Q: The target is ureidoglycolate lyase from Achromobacter.

Target sequence: MARDMNDCPRVIRPRPLTPEAFAPYGEVIAHQGAERRHYLTEPMRHGPEVVRQAGWVSRVQAAPAGPIEIRLMERHRHAAQSFVPLTASPYLVVVAPTGADGLPDMARLEAFLATGSQGVCYRVGAWHHGLTVLQGPAEFLVLMGQTGRGDDDEFWQAPAPHAVVSLSD

Starting nanobody sequence: DVQLVESGGGLVQAGGSLRLSCAASGFTSSIPLMYWGRQAPGKGREWVSGIIVKNDNTAYASSVKGRFTISRDNAKNTLYLQMNNLKPEDTALYYCARVEISDGYSEYWGQGTQVTVSS

Predicted starting complex, target first:
Amino acid sequence: MARDMNDCPRVIRPRPLTPEAFAPYGEVIAHQGAERRHYLTEPMRHGPEVVRQAGWVSRVQAAPAGPIEIRLMERHRHAAQSFVPLTASPYLVVVAPTGADGLPDMARLEAFLATGSQGVCYRVGAWHHGLTVLQGPAEFLVLMGQTGRGDDDEFWQAPAPHAVVSLSD
Amino acid sequence: DVQLVESGGGLVQAGGSLRLSCAASGFTSSIPLMYWGRQAPGKGREWVSGIIVKNDNTAYASSVKGRFTISRDNAKNTLYLQMNNLKPEDTALYYCARVEISDGYSEYWGQGTQVTVSS
Repeated sequence: MARDMNDCPRVIRPRPLTPEAFAPYGEVIAHQGAERRHYLTEPMRHGPEVVRQAGWVSRVQAAPAGPIEIRLMERHRHAAQSFVPLTASPYLVVVAPTGADGLPDMARLEAFLATGSQGVCYRVGAWHHGLTVLQGPAEFLVLMGQTGRGDDDEFWQAPAPHAVVSLSD
Repeated sequence: DVQLVESGGGLVQAGGSLRLSCAASGFTSSIPLMYWGRQAPGKGREWVSGIIVKNDNTAYASSVKGRFTISRDNAKNTLYLQMNNLKPEDTALYYCARVEISDGYSEYWGQGTQVTVSS
């Protein structure tokens, strides 16, 4: 009897966060090029139901050592969301393209390793996992438009076996 | 101020049932996912079942699907695991966990409650 292929979870190794690789999901918040300013395209993009622009500072504890299981994805249907590091801590950015059914395409899940000098702006509706801090605590300025109705977040539970992001080796 | 306290474990014969409870406190509207995990002696941790708080979407490990049911009582802020048709291989320390993702990824775990299934 053949073993069930689902006994071995999919392992993803992060690669460096670059604007080119992140482009399907949003923009990297960091200076680029020779000019004094590097303009982001639509960091404050939002839908018509947004009634205010919100900002807060999140304090995020470091994740436990070892592989990170990707159990939950989220998106923000009404607004782009930016995370700007206030501490020089590396962190993990995990994203997936939106599939034809509107859900995260977990077969194409990607992981990026961000430096503490890089922020991210998720475009409206981009499926992502919460930022995973590798050395903490870390602090981020978070910017996002809000509708005021409590529907700014949508969550989706990944099926088992969960993909894992391995930081070692 | 964040606490997860499991209860309802014990010794049960194969084929029997138990209902585990997890009282959660110090959490608010930012809870996207709660789940049950287990750890058998000499083995790694195994994810068992999860539930998304806002819409009651549930998921199960294949080893327990059809026998275990996860549920939540919003008024009591309590997570449950109904375990039916228990088998000796279900013997483990069962713990509940909470995932927060809105302000960055965090997981919180309880201490666990022991379930022992005798043949």

A: All structures and changes in binding here are computed predictions, not measurements.

Q: What happens with G50→L, in the binder's CDR2?

A: Predicted affinity falls sharply, so the start remains the reference. Glycine's backbone hydrogen bond to target Q157 gives way to a packing contact from leucine. Binder L33 loses touch with Q157, N57 loses its backbone bond to it, and I52 leaves target W156. The larger side chain probably crowds this patch.

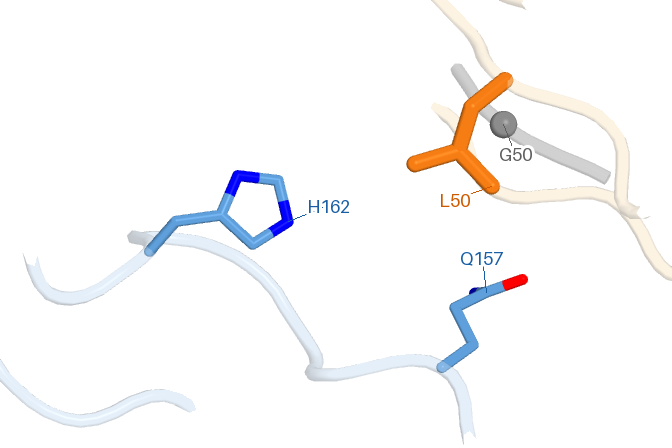
G50→L near target Q157 and H162, with the old residue in gray, the new one in orange and target residues in blue. Here and below, any dashes link polar atoms that lie close in one sampled model; the description keeps to bonds found in a majority of the models.

Q: And Y105→H, in CDR3?

A: Predicted binding is weaker, and tyrosine stays. Histidine still lies against target H129 and G130 and keeps the backbone-to-backbone hydrogen bond with L131. The contacts don't explain the loss, though a smaller, more polar ring may cover this surface less well.

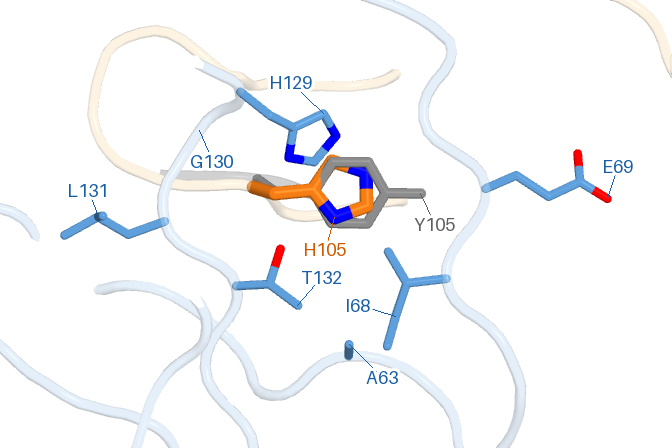
Y105→H beside target H129, G130 and L131.

Q: What does S106→F do at the neighbouring position?

A: The modelled interaction gets stronger, and this design becomes the reference. Serine has no lasting contact with the target, whereas phenylalanine reaches Q61. Elsewhere in CDR3, I101 now meets target M73, S102 hydrogen-bonds to target E74, and Y105 touches target I68. The ring may help seat the whole loop.

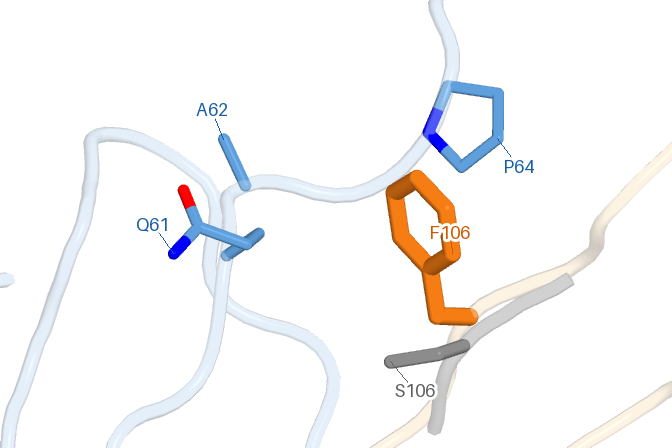
S106→F with target Q61, A62 and P64.

Q: How about G50→R together with A59→G, both in CDR2?

A: The pair is predicted to impair binding severely and is dropped. In the reference, both positions contact target Q157, by a backbone hydrogen bond and by packing respectively. The variant cannot be placed reliably, so its contacts are unknown. Crowding at 50 would fit the leucine result, but the lost alanine methyl could also matter.

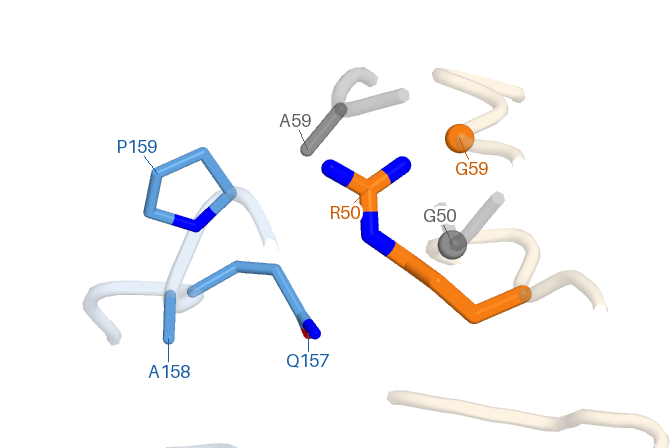
G50→R and A59→G near target Q157, A158 and P159.

Q: What if CDR3 takes D103→E and F106→Y?

A: Predicted binding is much weaker, so neither is kept. Glutamate retains the hydrogen bonds to target W56 and S58 but not aspartate's packing against S58. Tyrosine touches target A62 and P64 as well as Q61, while binder I101 loses target M73. Broader contact at 106 doesn't save the pair, and this step cannot apportion the loss.

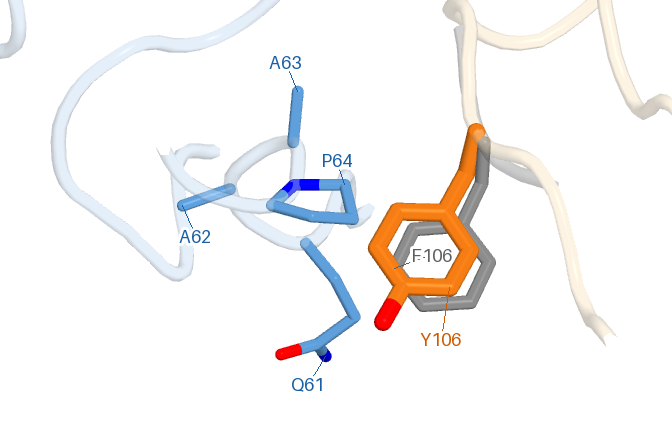
F106→Y alongside target Q61 through P64.

Q: And D103→E alone?

A: Predicted affinity again falls steeply, and aspartate stays. Here glutamate loses the bonds to target W56 and S58 and only grazes R59, V60 and Q61. Binder I101 parts from target M73 and H129, and binder S102 from target E74. The charge is unchanged, so the extra length is the likely problem. This substitution could account for the previous step's loss without F106→Y.

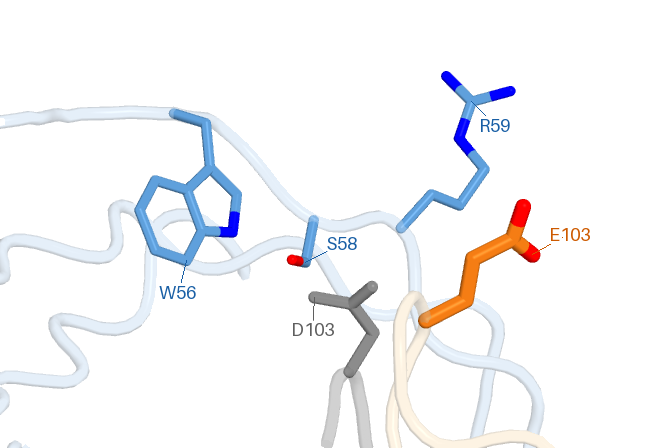
D103→E with target W56, S58 and R59.

Q: What comes of G50→S in CDR2 with Y105→P in CDR3?

A: The modelled interaction gets far weaker, and the reference holds. No dependable arrangement of the complex emerges. Proline lacks both a backbone NH and an aromatic ring, so it may disrupt tyrosine's backbone bond to target L131 and its packing around H129. Serine might also crowd glycine's approach to target Q157. The two effects can't be separated.

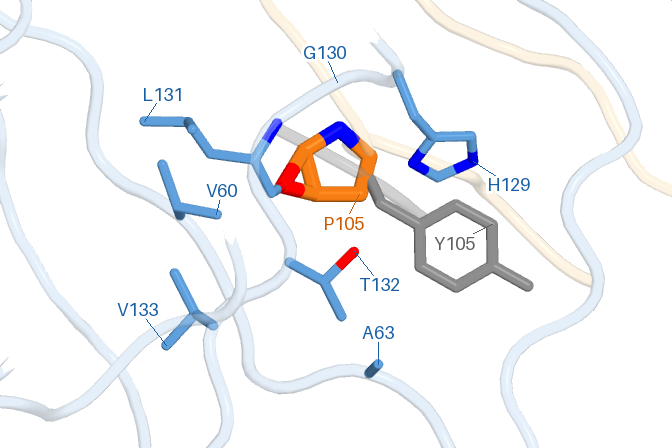
Y105→P near target H129, G130, L131 and T132.

Q: The next step pairs I101→R with E107→D, in CDR3. How does it fare?

A: Predicted binding weakens greatly, and both are discarded. Isoleucine nestles among target L72, M73, E74, H129, G130 and F155, while arginine merely brushes W56 and S58. Aspartate keeps the salt bridge to target R71, but the binder shifts, breaking the hydrogen bonds from its Y35 to R71 and its Y105 to target L131. A long, charged residue plausibly fits isoleucine's site badly, though neither change is isolated.

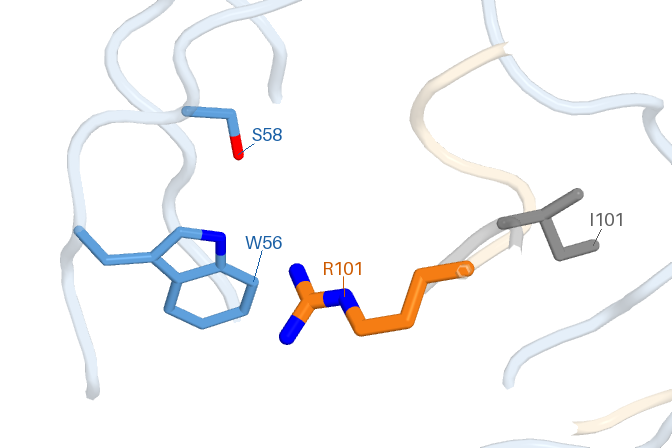
I101→R near target W56 and S58, with the old binder laid onto the new pose.

Q: What about K54→H in CDR2 plus E107→Q in CDR3?

A: There is a large fall in predicted affinity, so the reference is unchanged. Lysine hydrogen-bonds to the backbone of target G150 and D153, and glutamate forms the salt bridge with target R71. The variant's placement is too uncertain to read. Losing lysine's reach or either charge could be responsible.

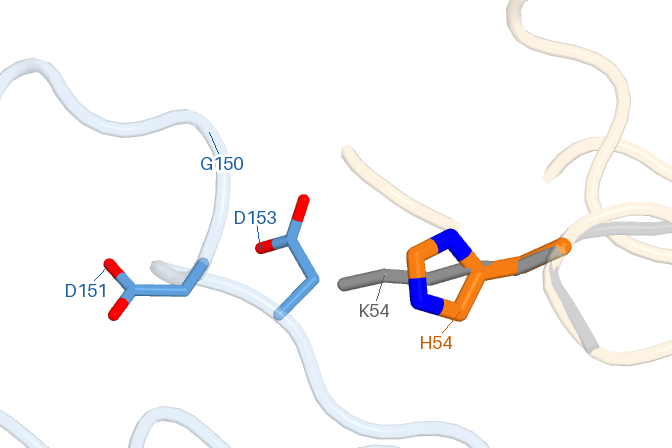
K54→H beside target G150, D151 and D153.

Q: And L33→I in CDR1 with V99→T in CDR3?

A: Together they are predicted to impair binding heavily, and neither carries forward. Isoleucine touches target L72 and Q157 just as leucine does, while threonine loses valine's faint contact with target R71 and L72. Such small differences hardly explain the result. Altered branching at 33 or added polarity at 99 might disturb how the loops sit.

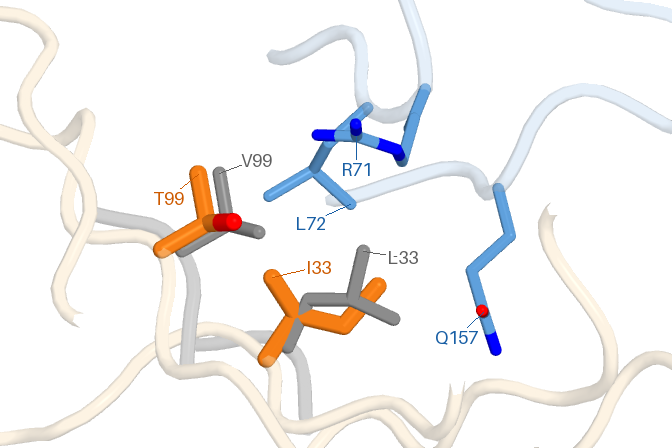
L33→I and V99→T with target R71, L72 and Q157.

Q: What follows from G50→R in CDR2 and S102→R in CDR3?

A: Predicted binding is far weaker, and the pair is set aside. The original small residues hydrogen-bond to target Q157 and E74 respectively, and the arginines yield no trustworthy model of the complex. Every replacement of G50 accompanies a large loss, which suggests tight space there and leaves the role of S102→R unresolved.

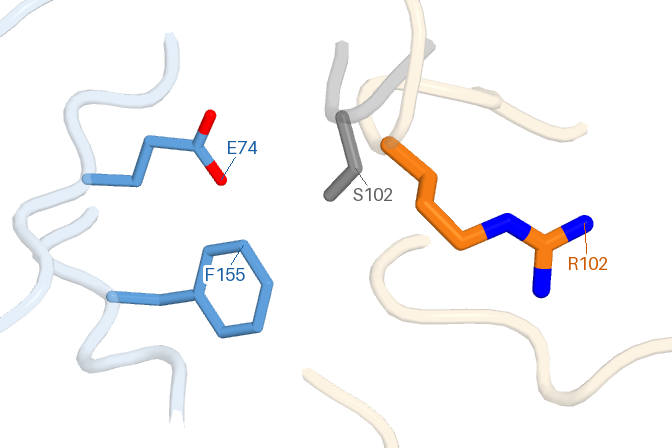
S102→R near target E74 and F155.

Q: How does I31→N, in CDR1, compare?

A: Predicted affinity is essentially unchanged, so the reference keeps isoleucine. Neither residue makes persistent contact with the target. Binder K54 gains packing against target F155 and loses its bond to the backbone of target D153, changes that may roughly cancel.

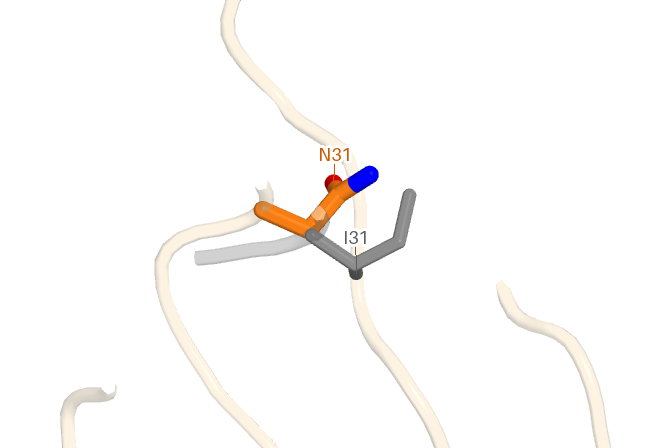
I31→N, with no target residue close enough to be drawn.

Q: What does V99→H do in CDR3?

A: It makes the modelled interaction much weaker, and valine stays. Histidine rests against target L72, where valine only skims R71 and L72, so the contacts offer no clear cause. Along with the threonine variant, this suggests that a compact, nonpolar residue here supports the loop's shape.

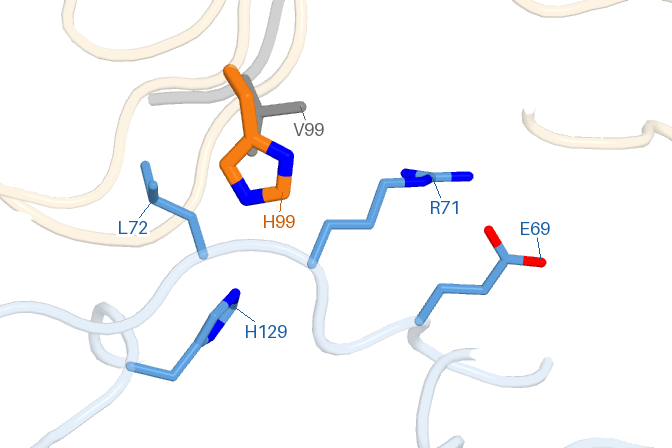
V99→H among target E69, R71, L72 and H129.

Q: And I101→W, in the same loop?

A: Predicted affinity drops a long way, so isoleucine is retained. Tryptophan covers much of the same target patch and adds a hydrogen bond to E74, but it misses M73, and binder S102 loses its own bond to E74. As with arginine, the side chain may simply be too large for the site.

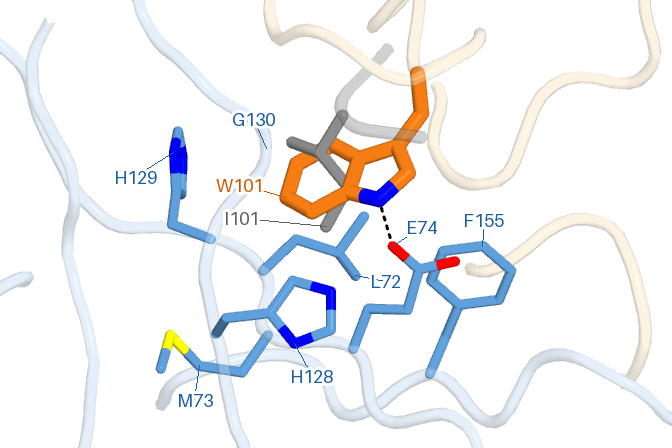
I101→W with target L72, M73, E74, H129 and F155.

Q: What happens when I31→N is combined with P32→A in CDR1?

A: Predicted affinity rises, and this becomes the reference. Unlike isoleucine, N31 now engages the target, hydrogen-bonding to D153 and lying against F155. Alanine gives up proline's packing with target L72 and F155, keeping just a light touch on L72. Binder K54 trades its bond to the D153 backbone for a salt bridge with that residue. Since I31→N alone is neutral, P32→A matters, either by itself or in partnership. Removing the rigid proline may let asparagine reach the target.

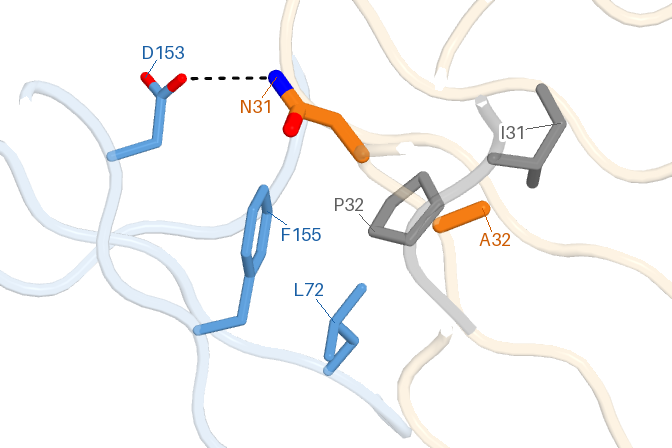
I31→N and P32→A beside target L72, D153 and F155.

Q: What about L33→R, also in CDR1?

A: Predicted binding becomes much weaker, and leucine stays. It normally sits against target R71, L72 and Q157, but with arginine no reliable binding geometry is found. A positive charge near R71 and the loss of nonpolar packing are both plausible causes.

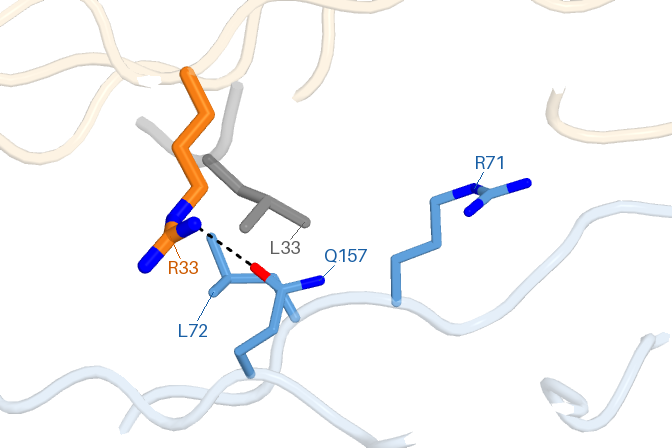
L33→R near target R71, L72 and Q157.

Q: And S102→G, in CDR3?

A: The substitution is predicted to impair binding, so serine remains. Glycine still bonds to target E74, through its backbone. Binder D103 gains packing with target W56 and F83 and a backbone bond with L131, while binder N31 loses its bond to target D153. That loss, or a more flexible loop, may outweigh the gains.

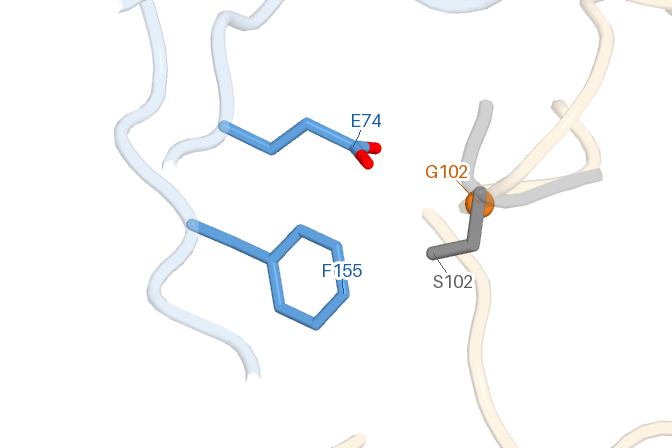
S102→G with target E74 and F155.

Q: Which design is best overall?

A: The one carrying I31→N, P32→A and S106→F. Its predicted binding is far stronger than the start's, and its interface is modelled with confidence.

Final sequence: DVQLVESGGGLVQAGGSLRLSCAASGFTSSNALMYWGRQAPGKGREWVSGIIVKNDNTAYASSVKGRFTISRDNAKNTLYLQMNNLKPEDTALYYCARVEISDGYFEYWGQGTQVTVSS

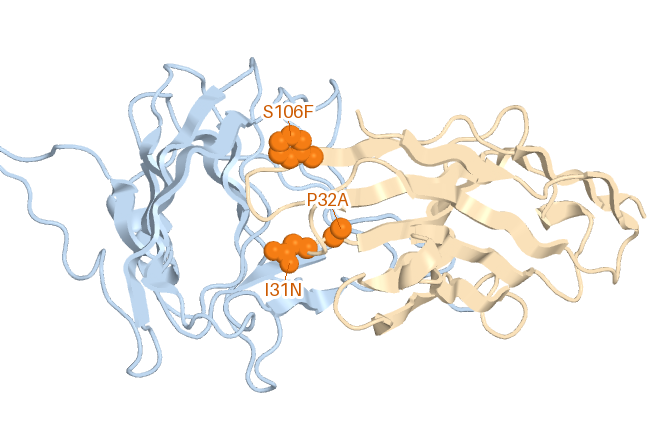
The final complex, with the target in pale blue, the binder in pale orange and the side chains from I31→N, P32→A and S106→F as orange spheres.

Q: What does this target want from a binder?

A: The predictions favor a closely fitted CDR3. That means a medium-sized hydrophobic residue at 101 against target L72, M73 and F155, serine at 102 for target E74, and the short acid aspartate at 103 for target W56 and S58. Tyrosine suits 105, its backbone paired with target L131, and phenylalanine suits 106, which meets target V60 in the final model.

Outside CDR3, they favor nonpolar L33 and I52 against target L72 and Q157, with hydrogen bonds from binder Y35 to target R71 and from binder N57 to Q157. Binder N31 and K54 supply polar and positive partners for target D153, with alanine at 32. The framework tryptophans add packing, W47 against target A160 and H162, and W109 against target P64.

They argue against replacing binder G50, enlarging 101, lengthening 103, putting glycine at 102, or bringing charge or polarity to 33 and 99, although some of that evidence comes from paired substitutions. A new contact is worth judging by what happens to its neighbours, since several variants gain one and still lose predicted affinity.